Mutating a minibinder against an AMP-dependent synthetase/ligase domain

The target, an AMP-dependent synthetase/ligase domain-containing protein from Actinomycetota: MNDERRSMNVASIIEGHPPAATALISRGVITTYGELTAQVAALRGALNGLGIARGDRVALLCGNTLEFVVTYFACLGRGIVCVPLNPTAPAPELERELRVVSARAVVIAPSAVAGWTVSIARTCHHLLT

The starting binder, a 79-residue minibinder: GIRRIVVFTFRRRRDGRYAYILMVIFFDDGDVVIILQDIETGRVNIIRRRNLSLDDVERRIANFSDDYEIQTIRFDFDD

Modelled complex:
Amino acid sequence: MNDERRSMNVASIIEGHPPAATALISRGVITTYGELTAQVAALRGALNGLGIARGDRVALLCGNTLEFVVTYFACLGRGIVCVPLNPTAPAPELERELRVVSARAVVIAPSAVAGWTVSIARTCHHLLT
Amino acid sequence: GIRRIVVFTFRRRRDGRYAYILMVIFFDDGDVVIILQDIETGRVNIIRRRNLSLDDVERRIANFSDDYEIQTIRFDFDD
């Protein structure tokens, strides 16, 4: 794992690919790198608009793989600590985990169809009950 | 495109705090991107490899299981 190759830019992980190329297929829906890049940028803007800043912690409760990818990269690009939690864990465990993380926000991003849709809960105690 | 993402969370046994998040992205062409985030400092290291297997990653992180509780979250994508 410790290859002596140097770190690469966070943005280049997805922006270094042809925009029209398939980035991922989730539940039969194709998302290109161009579409993925646009969705990441939109979520990054939404997080910024909510005042979530570098060093803040965000918990990610998401079973959908596209929303996970978009959220994780949006956070990485802004220096936000994104901590994925198991959405199927019992509610008391999730509440405890949210306190341990000291999350500024909880991202529960629904599956996007054509456009990006994000639901962001602001409470550290927003739990599945 | 992306074939698989595996996320490992490292929770320090001594105090129960999250210390690291390791995200491994497997591309269908054999590229592997490894993102290590130090939660306490916010430092992010990103490394690219070719043809690294999930087994190789798991063997390497197993060396840390004495000090960390390691949880794994897997995402598989359609082809």

The site is largely hydrophobic. It includes the target's helical residues Ile13, Phe68, Tyr72, Phe73 and Leu76, its strands Ala23 to Ser26 and Val81 to Pro84, and a helix bearing Glu97 and Val100. All structures here come from modelling, and the effects on binding are predicted from them rather than measured.

Every mutation is in the binder. Each mutant is made from and compared with the template, the best design so far, which stays the same unless a replacement is named.

1. What does I2E do? Predicted binding is much weaker. The binder's Ile2, in the N-terminal loop, makes a backbone hydrogen bond with the target's Ala23, whereas the mutant cannot be placed reliably on the target. Glutamate could offer the same backbone bond, so its charged side chain is probably the difficulty.

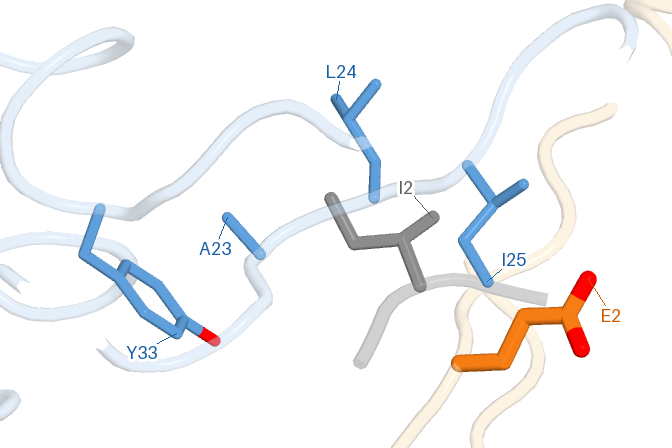
I2E near the target's Ala23 and Leu24, with the old side chain gray, the new one orange and target residues blue. Here and below, any dashes link polar atoms that lie close in one sampled model; only those that persist from model to model count as bonds in the text.

2. How does I2Y/R50E fare? The modelled interaction gets far weaker, again without a trustworthy binding arrangement. The binder's Arg50, on strand 4, has no lasting target contact to lose. Tyrosine may fit poorly beside the target's Ala23, but its effect cannot be separated from the charge reversal.

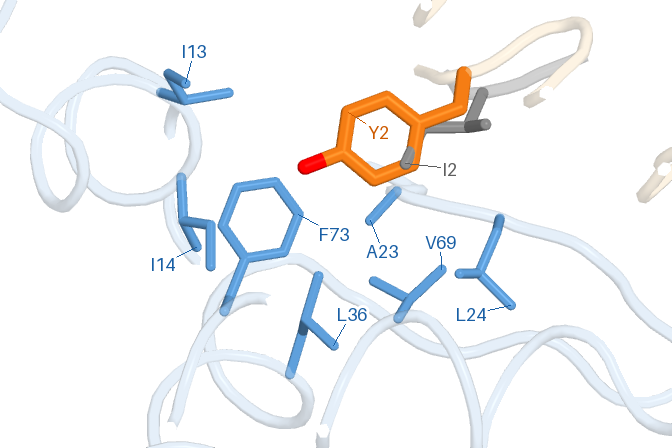
I2Y with the target's Ala23, Leu24 and Phe73.

3. What follows from F77V? Predicted binding is about the same. Phe77, in the binder's C-terminal loop, rests against the target's Leu24 and Thr65, and valine keeps only Thr65. New contacts may compensate: the binder's Ile35 reaches the target's Phe73, and its Asp76 hydrogen-bonds to the target's Thr65 through the backbone.

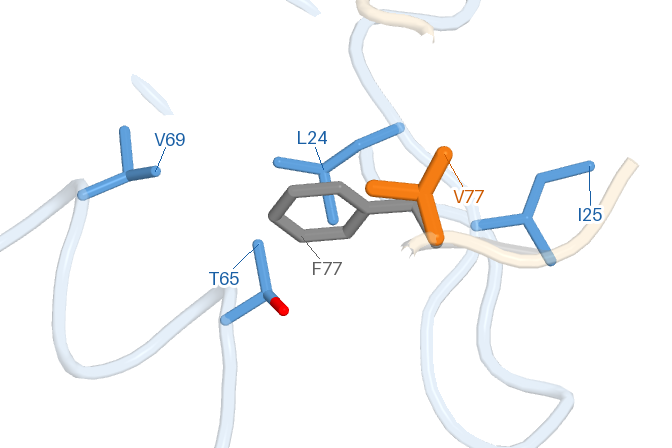
F77V with the target's Leu24 and Thr65.

4. What is the effect of Y18V/F77M? The pair is computed to be unfavorable. Methionine preserves the contacts of the binder's Phe77. The binder's loop residue Tyr18, however, hydrogen-bonds to the target's Glu97 and lies against Val100 and Val101, and the short, nonpolar valine holds none of these. That loss is the likelier cause, though neither mutation is tested alone.

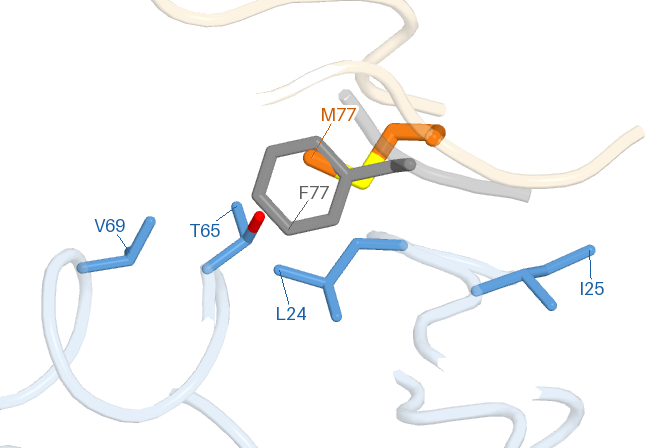
F77M with the target's Leu24 and Thr65.

5. How does R48Y/R49K compare? The modelled interaction hardly changes. On the binder's strand 4, Arg48 leans on the target's Met8, while tyrosine only grazes Glu4 and Ile13. The binder's Arg49 brushes the target's N-terminus, and lysine makes no persistent contact. This edge appears to contribute little.

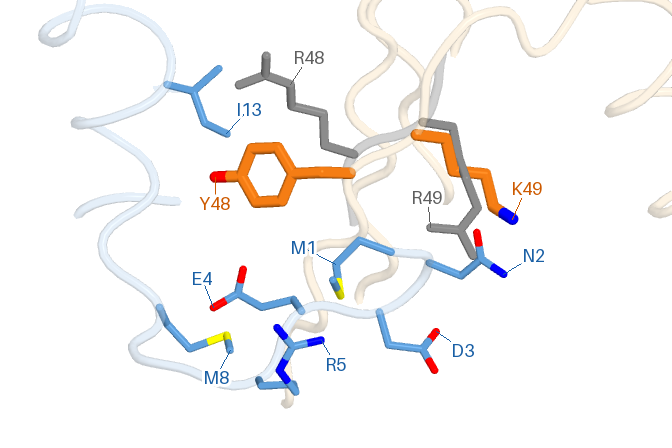
R48Y/R49K with the target's Glu4, Met8 and Ile13.

6. What happens with F75L? Predicted binding is stronger, and this mutant becomes the template. On the binder's strand 5, Phe75 contacts the target's Thr65 and Phe68, while leucine contacts just Phe68. The contacts alone do not explain the gain, although a smaller hydrophobic side chain may sit more easily against that ring.

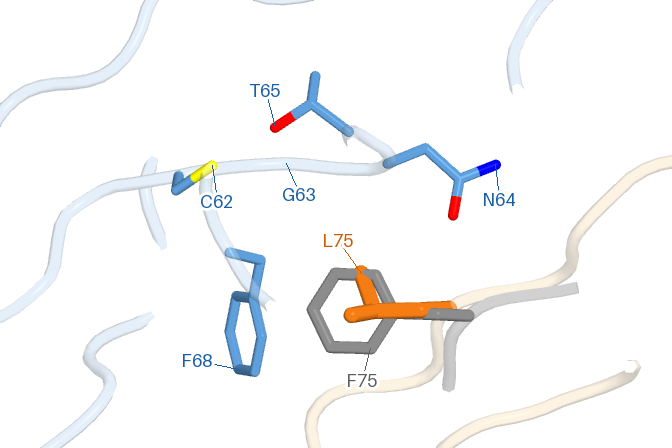
F75L with the target's Thr65 and Phe68.

7. What does V7A do? The mutation is computed to be roughly neutral. Val7, on the binder's strand 1, sits against the target's Phe68, and alanine only skims Phe68 and Pro84. The binder's Met23 gains contact with Phe68, perhaps making up the difference.

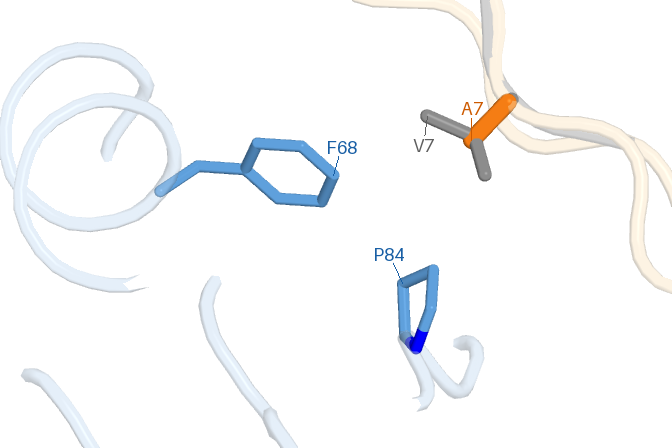
V7A with the target's Phe68 and Pro84.

8. How does L75N fare? The modelled interaction gets weaker. Asparagine meets the target's Thr65 instead of Phe68, and the binder's Asp78 loses its hydrogen bond to the backbone of the target's Arg27. New contacts from the binder's Ile46 and Ile47 do not offset this. Asparagine is close to leucine in size but polar, which suggests that position 75 needs a hydrophobic group.

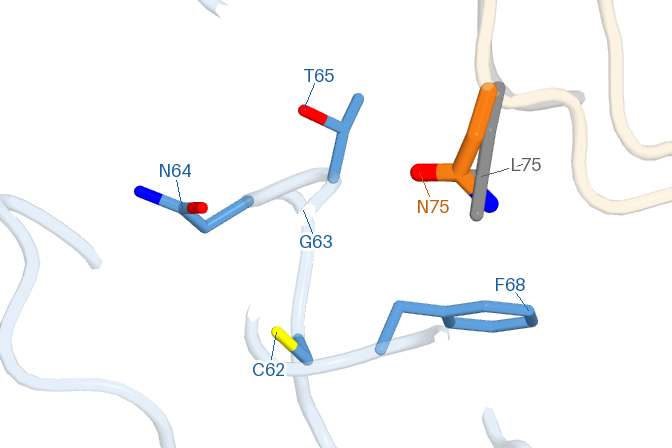
L75N with the target's Thr65 and Phe68.

9. What comes of R11F/I73P? The combination is computed to be strongly unfavorable. In this template, Arg11 on strand 1 touches the target's Val100, and phenylalanine finds no regular partner. The binder's Ile73 covers the target's Phe68 and Pro84, while proline scarcely reaches Pro84. Other contacts shift, with the binder's Tyr18 leaving the target's Val100. Proline lacks a backbone NH and may distort strand 5, but either mutation could be responsible.

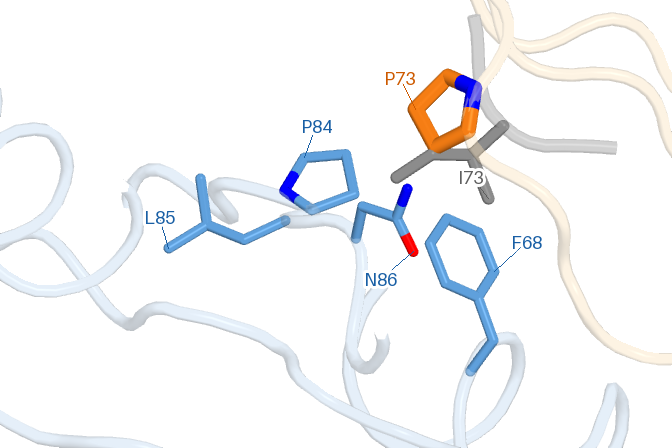
I73P with the target's Phe68 and Pro84.

10. What is the effect of D76A? Predicted binding stays about level. The binder's loop residue Asp76 has no consistent target contact, so removing its charge presumably costs little. With alanine, a backbone hydrogen bond to the target's Thr65 appears, without a clear benefit.

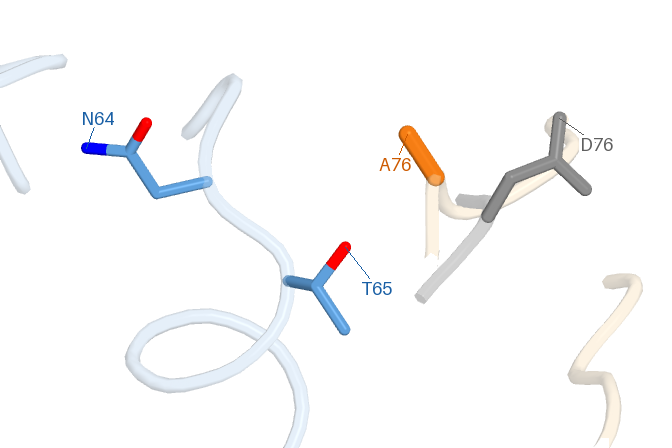
D76A with the target's Asn64 and Thr65.

11. How does Q71R compare? The modelled interaction is essentially unchanged. Neither glutamine nor arginine at this position on the binder's strand 5 stays in touch with the target, so the added positive charge seems to have no partner.

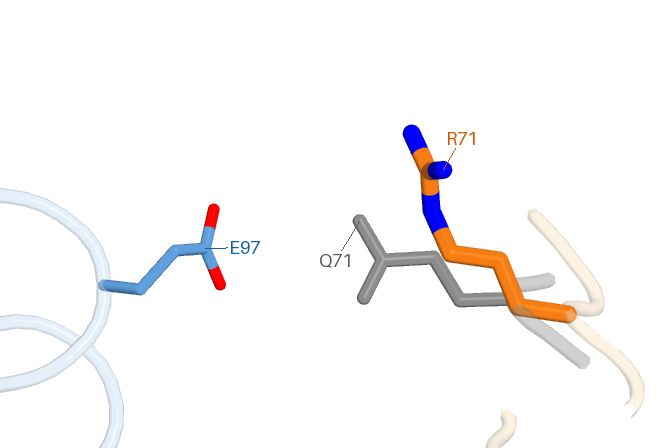
Q71R with the target's Glu97.

12. What happens with G1M/R74N? The pair is computed to be favorable and is carried into the new template. The binder's Gly1 only brushes the target's Thr22, Ala23 and Tyr33, whereas methionine lays a nonpolar side chain against Thr22 and Ile25. Binder position 74 stays clear of the interface with either residue. Other contacts come and go, including a new hydrogen bond from the binder's Gln37 to the backbone of the target's Cys82. Methionine is the more plausible contributor, but it is not tested alone.

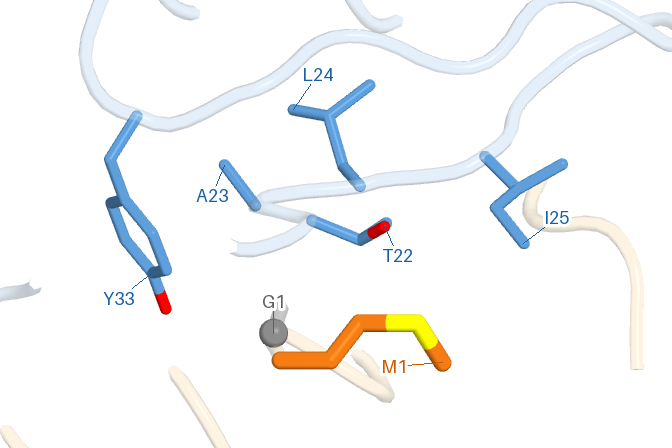
G1M with the target's Thr22, Ala23 and Ile25.

13. What follows from G16S/F27V? Predicted binding is much weaker. Phe27, on the binder's strand 2, rests against the target's His17, and valine loses that contact. Serine gives up the faint touch between the binder's Gly16 and the target's Val100. The binder's Tyr18 also leaves Val100, and its Ile35 trades the target's Ile13 and Phe73 for Leu76. This mutant cannot show how the cost divides between the mutations.

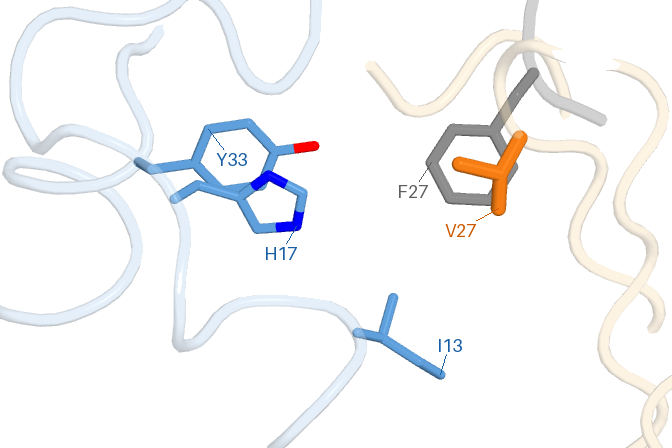
F27V with the target's Ile13 and His17.

14. What does F77R do? The modelled interaction weakens sharply. Arginine abandons the target's Leu24 and Thr65 and merely grazes Gly63. Distant contacts go too, including the one between the binder's Phe27 and the target's His17. Since valine is tolerated here and methionine keeps the local contacts, the spot probably needs a nonpolar side chain more than a ring.

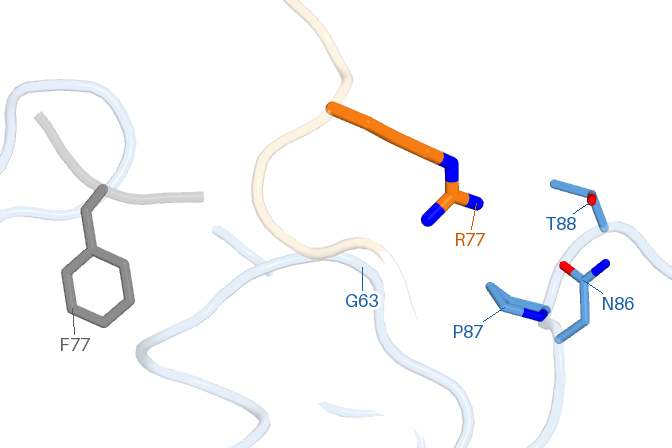
F77R with the target's Gly63, Asn86 and Pro87, the old binder overlaid on the new pose.

15. How does I2T fare? It is computed to be highly unfavorable. In this template, Ile2 both bonds to the backbone of the target's Ala23 and nestles against Leu24. Threonine keeps the bond and adds another to Ala23, but loses Leu24. The binder's Gln37 also loses its hydrogen bonds to the target's Tyr72 and Cys82. A closely fitting hydrophobic side chain seems worth more here than extra hydrogen bonding.

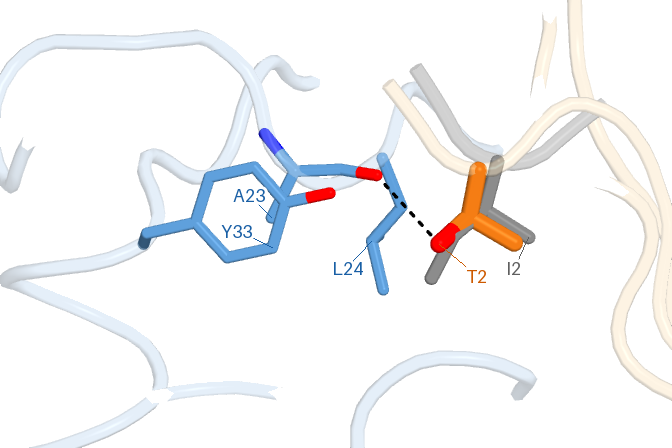
I2T with the target's Ala23 and Leu24.

16. What comes of I2V/I35T? Predicted binding is far weaker. Valine, one carbon shorter than isoleucine, keeps the backbone bond to the target's Ala23 but misses Leu24. On the binder's strand 3, Ile35 lies against the target's Ile13 and Phe73, while the smaller, polar threonine only skims Ile13, Tyr72 and Leu76. Both mutations remove hydrophobic contact, and either or both may account for the loss.

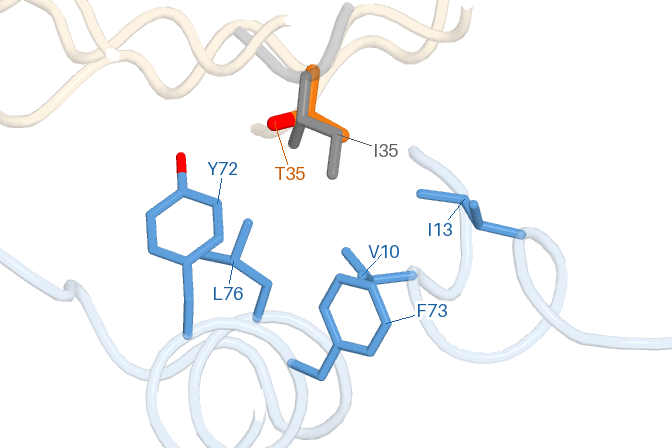
I35T with the target's Ile13, Tyr72, Phe73 and Leu76.

17. What is the effect of M1L/D78Q? The modelled interaction gets much weaker. Leucine keeps the target's Thr22 and exchanges Ile25 for Leu24. The binder's Asp78 pairs with the backbone of the target's Ile25, lies against Ile25 and Ser26, and hydrogen-bonds to the backbone of Arg27 and Gly28. Glutamine retains only a light touch on Ile25. A short carboxylate suits backbone NH groups in a turn, so losing it is the likelier cause, though this is not isolated.

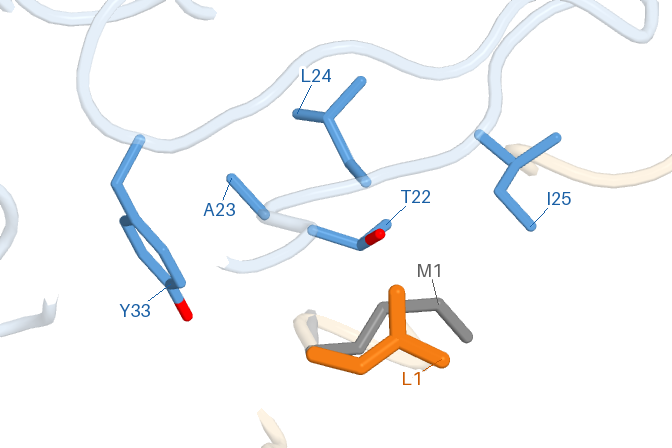
M1L with the target's Thr22, Leu24 and Ile25.

18. What does F27V do alone? Predicted binding is weaker. Contact with the target's His17 disappears, and the binder's Ile35 and Ile46 lose the target's Phe73 and Ile13, respectively. The drop is smaller than with G16S/F27V, suggesting that the serine adds a cost in that mutant.

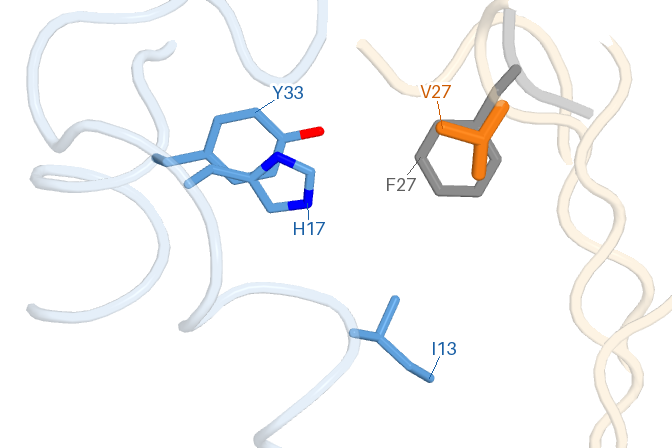
F27V with the target's His17 and Tyr33.

19. How does F27L compare? This mutation is computed to be unfavorable. Leucine also fails to hold the target's His17, the binder's Ile35 and Ile46 suffer the same losses, and its Tyr18 leaves the target's Val100. Hydrophobicity alone seems insufficient, and the reach or flat face of the ring probably matters.

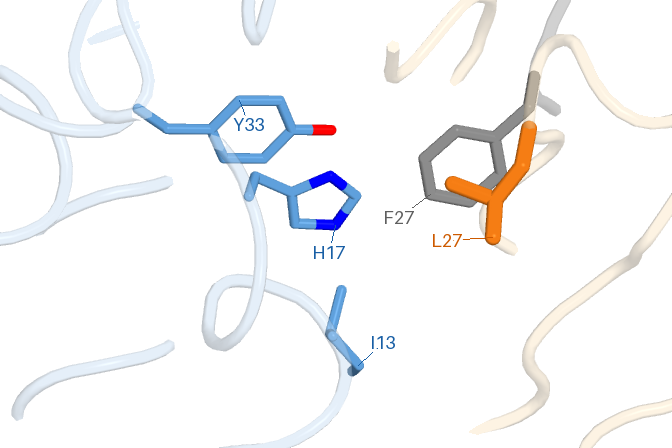
F27L with the target's Ile13 and His17.

The best design overall is G1M/R74N/F75L. Its interface is modelled with confidence, and its predicted binding is far stronger than that of the starting binder.

Final sequence: MIRRIVVFTFRRRRDGRYAYILMVIFFDDGDVVIILQDIETGRVNIIRRRNLSLDDVERRIANFSDDYEIQTINLDFDD

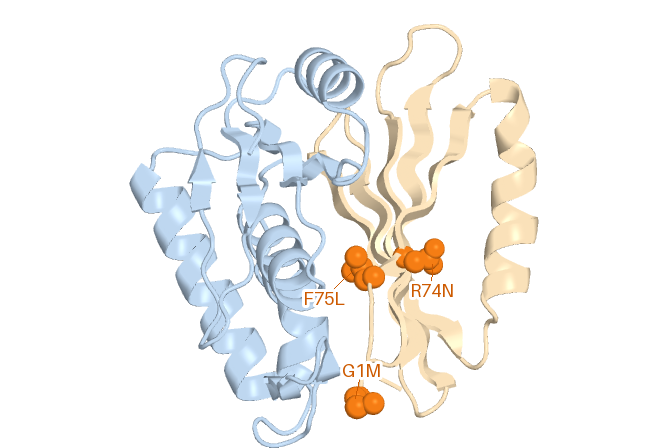
The final complex, with the target pale blue, the binder pale orange and side chains that differ from the start as orange spheres.

For this target, the predictions favor a hydrophobic binder sheet whose end loops grip the target's Thr22 to Gly28 stretch. In the binder, they favor isoleucine at 2 against the target's Leu24, phenylalanine at 27 against His17, leucine at 75 against Phe68, and a nonpolar residue at 77 near Thr65. Evidence from paired mutations also supports methionine at 1, tyrosine at 18, isoleucine at 35 and 73, and aspartate at 78. In the final model, the binder's Arg11 adds a salt bridge to the target's Glu97, and its Gln37 hydrogen-bonds to the target's Tyr72 and Cys82.

Binder positions 7, 48, 49, 71 and 76 tolerate the substitutions tried. The predictions argue against polar or charged residues at 2, 75 and 77, against smaller aliphatic residues at 27 and, less certainly, against proline in strand 5 or replacing the side chains of Tyr18 and Asp78.